# Reshaping a minibinder against a DUF3820 family protein

The target is a DUF3820 family protein from Mucilaginibacter.

Target sequence: MENITPNPQVLIDIVQTRMPYGKYKGTIIADIPISYLEWMAGKGFTKDKLGMLLSTTFEIKTNGLSEILFMVKKNLAQANKGSK

Starting binder: GEEEEPLPPPASPAELAELLIAALEAMFPDPETLRRYARRFSRYIERQVESLSPEARRFYDRYIA

In silico complex, binder last:
């Protein structure tokens, strides 16, 4: 039923998407401080792609998994040098 | 694919473990390197082992267990 194939695109989006509004407008979502993400969690994340990216980032940081974001960012920089 | 589906609520622990595995496999095709980095997330992934997909379970068995 919930046969969702894991897709690292979520992590790619977290390190590539810039916050479109608020105090951290223009900041890559992966770089938003955990305290701000915590505040947003208390208000409730929006029910769209942005909210999913922010909430996933919050879970990553609260579980001490932030290194995965760095690895993804570095990997993408290496992969993109040929096309950009 | 424009939507696959409405984006899900915050990732469950099992879904996050699946994401970690998928990302590691995509980034590190070399088995030695993959094993080294997979261990950095092993405690989190181990907590979710009963909920992993068959593919993620095979990853766990090979690189973490």
């Amino acid at each position: 039923m919930e046969n969702i194939t894991p897709n690292p695109q979520v992590l790619i989006d977290i390190v590539q998407t810039r916050m479109p509004y608020g105090k951290y407008k223009g900041t890559i979502i992966a770089d938003i401080p955990i305290s701000y993400l915590e505040w947003m969690a208390g208000k409730g994340f929006t029910k769209d792609k942005l909210g999913m990216l922010l909430s996933t980032t919050f879970e990553i940081k609260t579980n001490g998994l932030s290194e995965i974001l760095f690895m993804v960012k570095k990997n993408l920089a290496q992969a993109n040098k040929g096309s950009k | 694919g424009e939507e696959e589906e409405p984006l899900p609520p915050p990732a469950s622990p099992a879904e996050l473990a699946e994401l970690l595995i998928a990302a590691l496999e995509a980034m590190f095709p070399d088995p030695e390197t993959l094993r080294r980095y997979a261990r950095r997330f092993s405690r989190y992934i181990e907590r979710q082992v009963e909920s992993l997909s068959p593919e993620a379970r095979r990853f766990y068995d090979r690189y973490i267990a």

All structures and effects of substitutions here are computed predictions, not measurements.

## Helix 1 and the leading loop

The first mutant combines p.Pro10Glu and p.Leu19Pro. In the starting design, our initial baseline, loop residue Pro10 rests on target Ser55, and Leu19 in helix 1 meets target Val10. Under these substitutions, predicted affinity falls sharply. No reliable pose emerges, but proline lacks a backbone amide hydrogen and plausibly disrupts the helix.

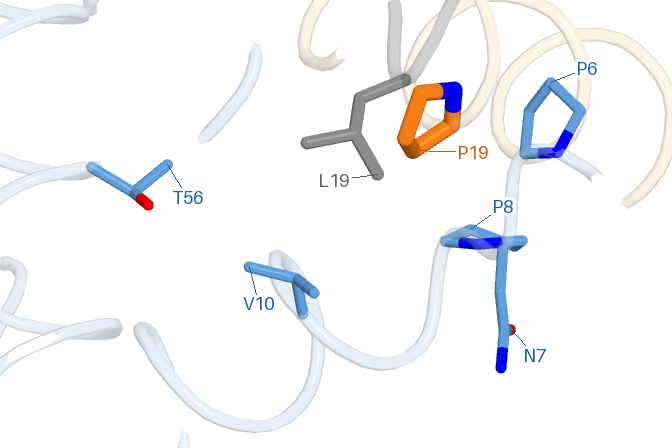
The p.Leu19Pro substitution is laid onto the earlier pose, old side chain gray and new orange, with target Pro6, Asn7, Pro8, Val10 and Thr56 in blue. Throughout, dashed lines are the polar contacts of just the one model drawn; only those that persist from model to model count as bonds in the text.

Next come p.Leu16Phe, p.Glu18Ile and p.Tyr37Phe. Binder Leu16 lies against target Glu59, Ile60 and Leu65, Glu18 against target Pro6, and Tyr37 against target Met71. The combination seems to hurt predicted binding badly. The binder cannot be placed with confidence, so no contacts explain the loss.

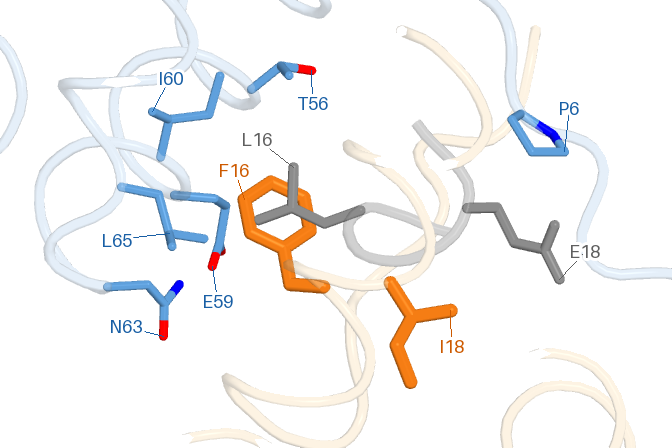
Binder p.Leu16Phe and p.Glu18Ile appear with target Pro6, Glu59, Ile60 and Leu65.

Another mutant pairs p.Leu16Phe with p.Arg40Leu, replacing a helix 2 arginine that forms a salt bridge with target Glu67. Its computed affinity comes out far behind the baseline. Binder Phe16 keeps target Glu59 and Ile60 but loses Leu65, binder Leu40 only grazes target Met71, and the pose shifts. Either the bulky ring or the missing charge could be responsible.

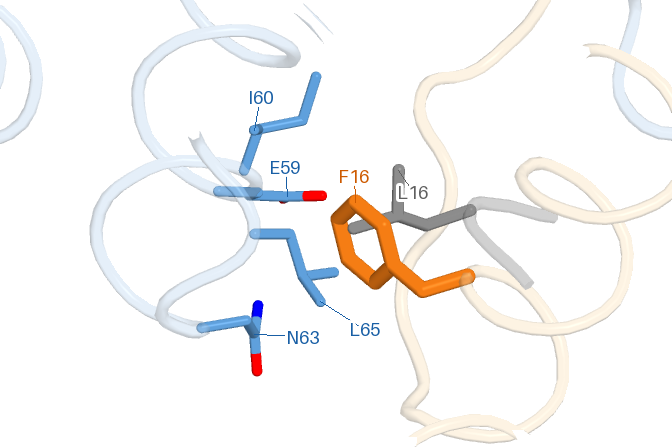
Binder p.Leu16Phe is shown among target Glu59, Ile60, Asn63 and Leu65.

The same packing site and salt bridge now take p.Leu16Pro and p.Arg40Glu. The predicted verdict is a large loss, with no dependable pose. Proline may distort helix 1, while glutamate would face the like charge of target Glu67.

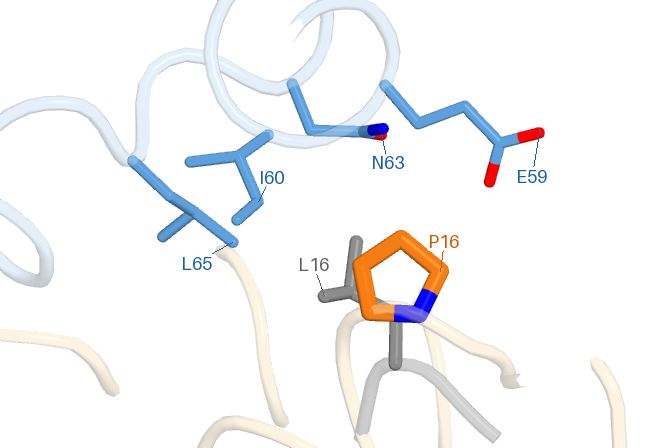
Binder p.Leu16Pro appears beside target Glu59, Ile60, Asn63 and Leu65.

In the leading loop, p.Glu5Ile changes a residue with no regular partner, and p.Leu7Pro one that leans on target Lys49. This mutant is expected to bind much like the baseline, which stays. Binder Pro7 meets target Asp48 instead, suggesting some latitude in this loop.

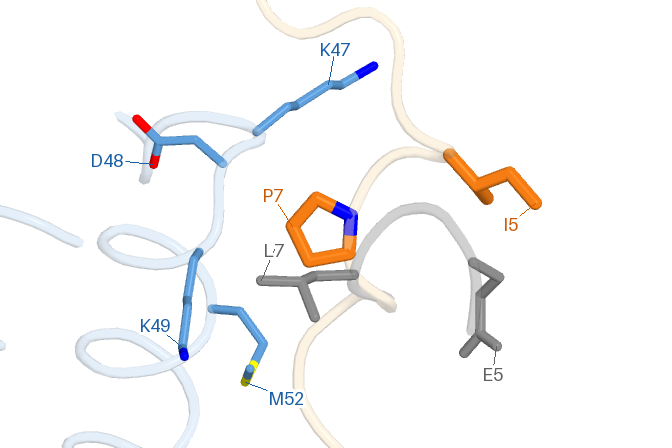
Binder p.Leu7Pro and p.Glu5Ile are drawn with target Lys47, Asp48, Lys49 and Met52.

## The aromatic face of helix 2

Here p.Glu2Pro, p.Tyr44Phe and p.Glu46Arg arrive together. Neither glutamate holds a lasting contact, while Tyr44 covers target Asn63 and Leu65. With these changes, predicted affinity moves upward, and all three enter the baseline. Phe44 keeps the same partners, binder Leu16 gains target Asn63, and binder Arg40 gains target Met71. Dropping the hydroxyl may suit the leucine surface, or shedding negative charge may help near the target's glutamates; the effects are not separated.

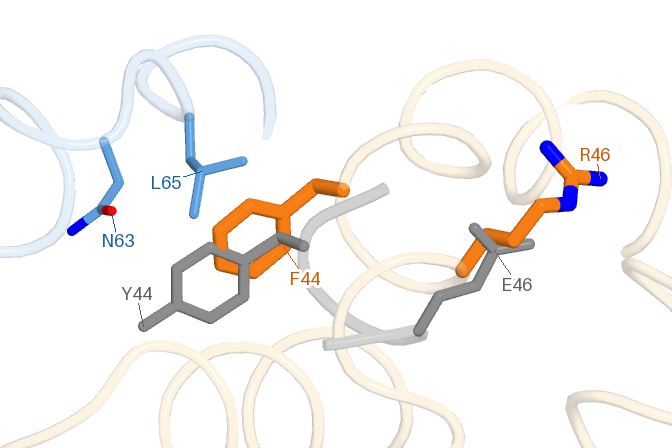
Binder p.Tyr44Phe and p.Glu46Arg appear with target Asn63 and Leu65.

The next mutant carries p.Phe41Ile, p.Glu55Pro and p.Ile64Leu. Binder Phe41 spans target Glu67, Ile68 and Met71; the other two sit in helix 3 without steady partners. Modelled binding suffers greatly. Ile41 reaches only target Leu65 and Ile68, and binder Leu16 and Leu20 both leave Leu65. The ring may brace this shared patch, although a proline in helix 3 could also disturb the fold.

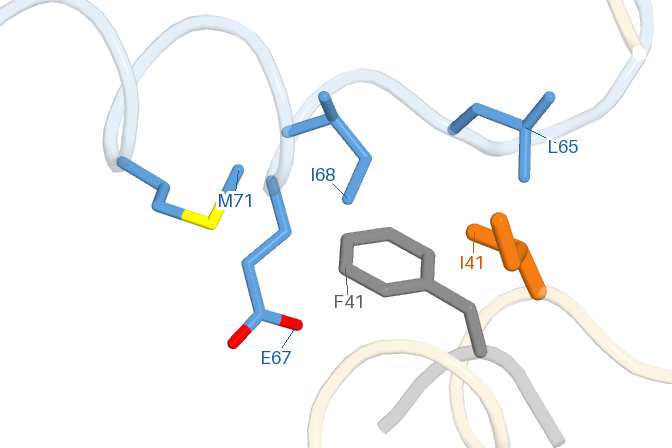
Binder p.Phe41Ile is shown with target Leu65, Glu67, Ile68 and Met71.

## Along the face of helix 1

Now take p.Leu7Asp, p.Leu19Trp and p.Met27Gln. In this baseline Leu7 skims target Asn7 and Met52, and Leu19 contacts target Val10 and Leu11. Met27 nestles against target Met71, Val72 and Asn75, with a backbone hydrogen bond to the asparagine. Predicted affinity lands far behind the baseline. The binder shifts: Asp7 has no stable partner, Trp19 meets target Pro6, Val10 and Thr56, and Gln27 merely brushes target Ile12 and Leu76. Extra bulk at 19 and polarity at 27 are both plausible causes.

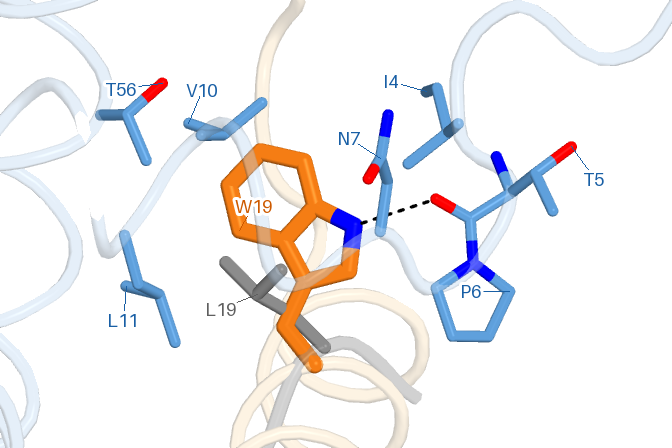
Binder p.Leu19Trp appears among target residues including Pro6, Val10, Leu11 and Thr56.

The substitutions p.Pro6Leu, p.Ala22Trp and p.Ala23Val alter light contacts: binder Pro6 with target Asp48 and Lys49, both alanines with target Pro8, and Ala23 also with target Leu11 and Ile68. The computed result is a heavy loss. Leu6 remains peripheral, Trp22 covers target Pro6 and Pro8, and Val23 meets target Ile68 and Val72. However, binder Leu16, Leu19 and Leu20 each lose a partner, so the larger side chains may prop the helix away.

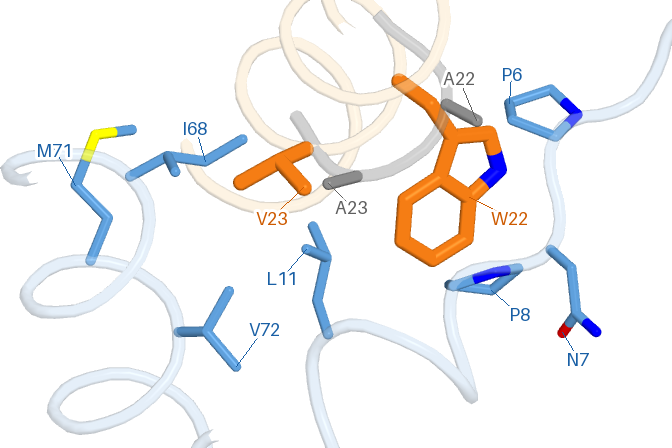
Binder p.Ala23Val and p.Ala22Trp are drawn with target Pro6, Pro8, Ile68 and Val72.

With p.Pro10Gln and p.Leu16Met, the outgoing proline touches target Thr56, and the leucine target Glu59, Asn63 and Leu65. This mutant is predicted to bind more loosely. Gln10 finds no lasting partner, and Met16 contacts target Glu59 and Ile60. Like phenylalanine earlier, methionine misses target Leu65, hinting that leucine's shape matters, though the lost proline contact may contribute.

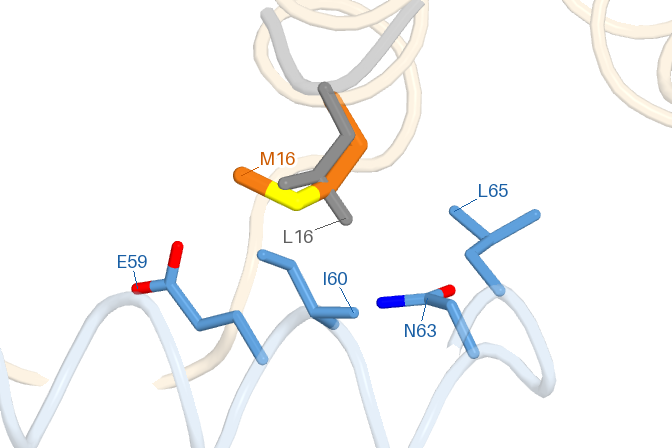
Binder p.Leu16Met is shown against target Glu59, Ile60, Asn63 and Leu65.

Next, p.Pro9Ala removes a ring resting on target Ser55, and p.Met27Val shortens the side chain reaching target Met71, Val72 and Asn75. Under this pair, modelled affinity drops steeply. Ala9 makes only glancing contacts, and Val27 retains just Asn75, without the hydrogen bond. Valine is probably too short for this hydrophobic patch, and it favors helices less than methionine does.

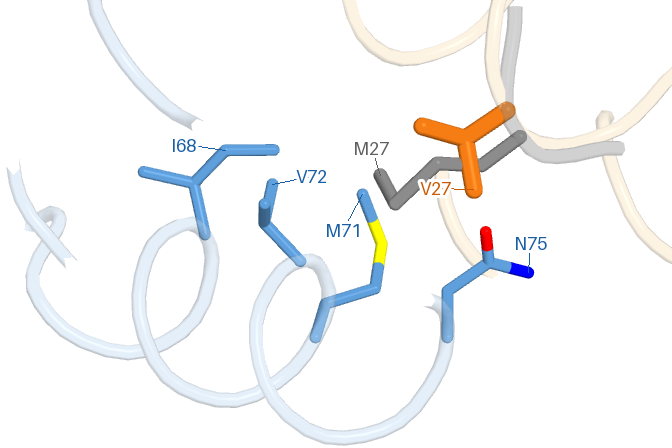
Binder p.Met27Val appears with target Ile68, Met71, Val72 and Asn75.

## Helix 2 beside target Met71 and Leu65

Two binder rings are replaced in p.Tyr37Val and p.Phe44Leu, the first lying on target Met71, the second on target Asn63 and Leu65. The exchange looks very damaging to predicted binding. Val37 still touches Met71, but Leu44 keeps only Leu65, and binder Leu20, Leu24 and Arg40 lose packing. Smaller side chains may leave both helices less well supported.

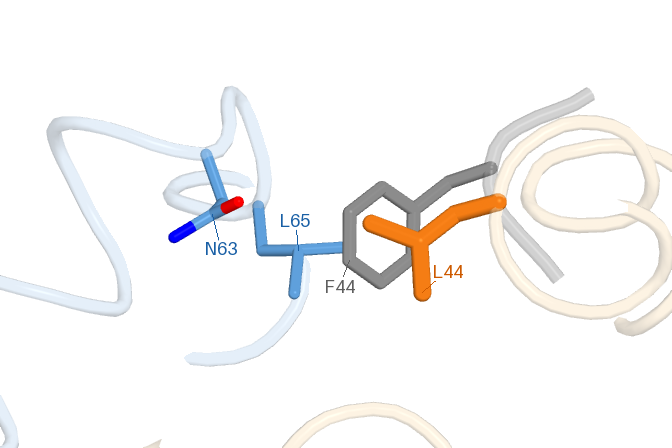
Binder p.Phe44Leu is drawn beside target Asn63 and Leu65.

Another mutant joins p.Glu5Ile, at the unengaged loop position, to p.Tyr37Lys, over target Met71. Its expected affinity comes out ahead, making it the new baseline. Lys37 preserves the Met71 contact, presumably through its aliphatic stem, and binder Ala22 settles against target Pro8. A more positive binder may suit nearby target Glu67. The earlier neutral mutant containing p.Glu5Ile points toward lysine as the cause, but does not isolate it.

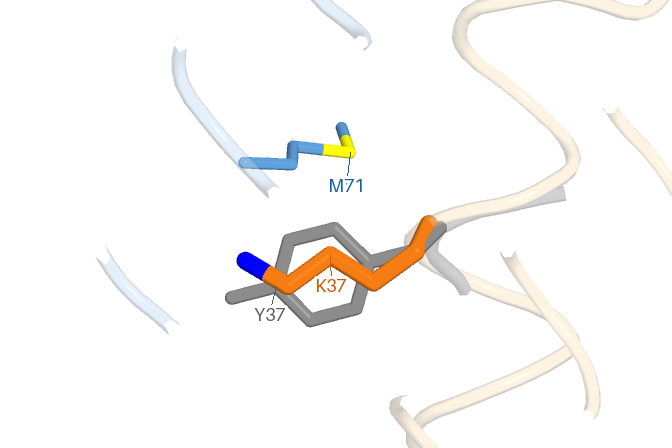
Binder p.Tyr37Lys is shown with target Met71.

## Helix 1 and its flanking contacts

Now come p.Leu19Tyr, p.Ala22Leu and p.Lys37Leu. Binder Leu19 contacts target Pro6, Val10 and Leu11, Ala22 meets target Pro8, and Lys37 meets target Met71. The predicted verdict is a large loss. Tyr19 hydrogen-bonds to the backbone of target Asn7 but leaves Val10, Leu22 moves to target Pro6, and Leu37 keeps Met71. Binder Met27 loses both target Met71 and its hydrogen bond, so the new bond apparently cannot offset the disruption elsewhere.

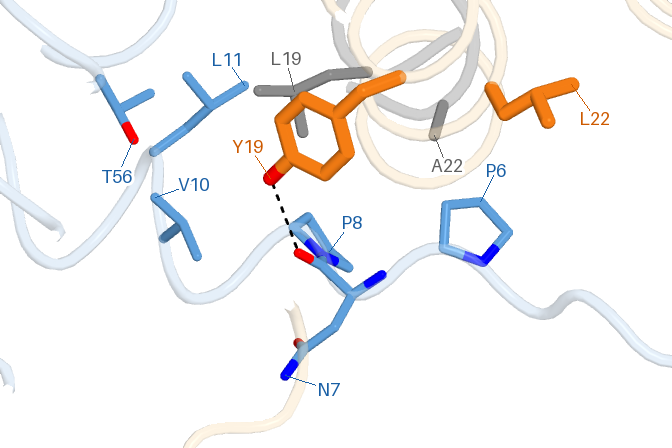
Binder p.Leu19Tyr and p.Ala22Leu appear with target Pro6, Asn7, Pro8, Val10 and Leu11.

The set p.Leu7Asp, p.Pro8Asp and p.Met27Val changes two loop residues that graze target Met52, plus the methionine on target Met71, Val72 and Asn75. This mutant is computed to bind far more loosely. Neither aspartate holds a contact, and Val27 again keeps only Asn75. The repetition strengthens the case for reach at 27, though the added negative charge could also hurt.

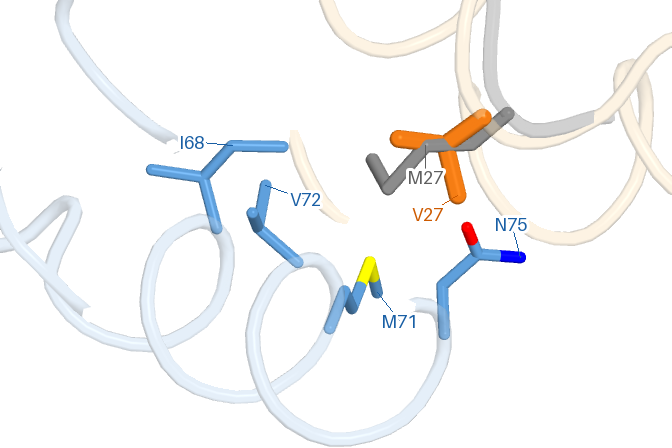
Binder p.Met27Val is drawn among target Ile68, Met71, Val72 and Asn75.

In the mutant with p.Ile5Gln, p.Ala22Met and p.Leu24Tyr, the outgoing isoleucine has no regular partner, the alanine touches target Pro8, and the leucine target Ile68. Predicted affinity moves sharply downward. Gln5 stays unengaged, Met22 covers target Pro6 and Pro8, and Tyr24 keeps Ile68, but the pose shifts. Binder Lys37 trades target Met71 for a salt bridge with target Glu67, and binder Met27 loses its hydrogen bond. Added bulk again seems to unseat helix 1.

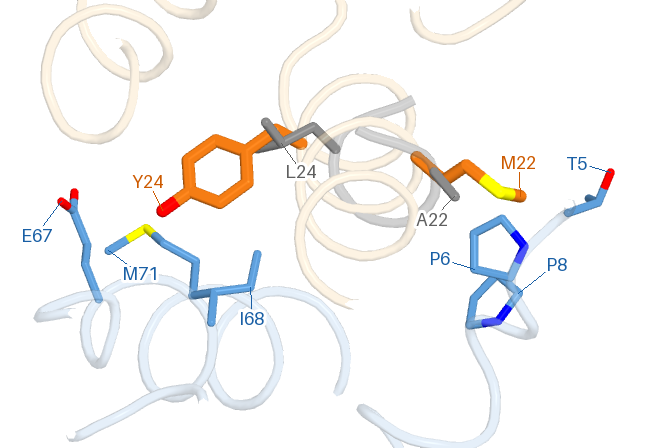
Binder p.Ala22Met and p.Leu24Tyr appear with target Pro6, Pro8, Glu67, Ile68 and Met71.

## The whole interface

The best design carries p.Glu2Pro, p.Glu5Ile, p.Tyr37Lys, p.Tyr44Phe and p.Glu46Arg, and is predicted to bind far better than the start.

Final binder: GPEEIPLPPPASPAELAELLIAALEAMFPDPETLRRKARRFSRFIRRQVESLSPEARRFYDRYIA

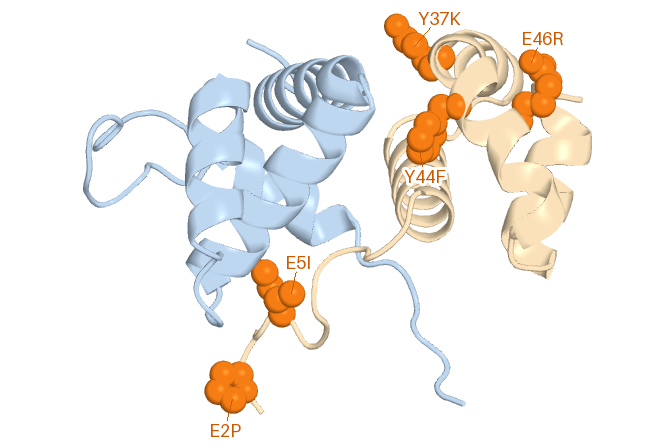
The final complex shows the target in pale blue, the binder in pale orange, and side chains changed from the start as orange spheres.

The predictions favor a closely fitted hydrophobic face on binder helix 1. Leucines at 16, 20 and 24 cover target Ile60, Leu65 and Ile68, while Leu19 meets target Val10 and Leu11. Alanines at 22 and 23 appear to let the helix sit close, and a long, flexible methionine at 27 reaches target Met71, Val72 and Asn75.

On helix 2, they favor phenylalanines at 41 and 44, arginine at 40 paired with target Glu67, and lysine at 37 over target Met71. Both improvements preserve the core packing while making the binder less negative.

Because substitutions always came in groups, individual preferences remain inferences. Taken together, the predictions argue against prolines within helices, added acidic residues, extra bulk on helix 1, and shorter side chains at 27, 41 and 44. A new contact seems of little use when it displaces the packing around it.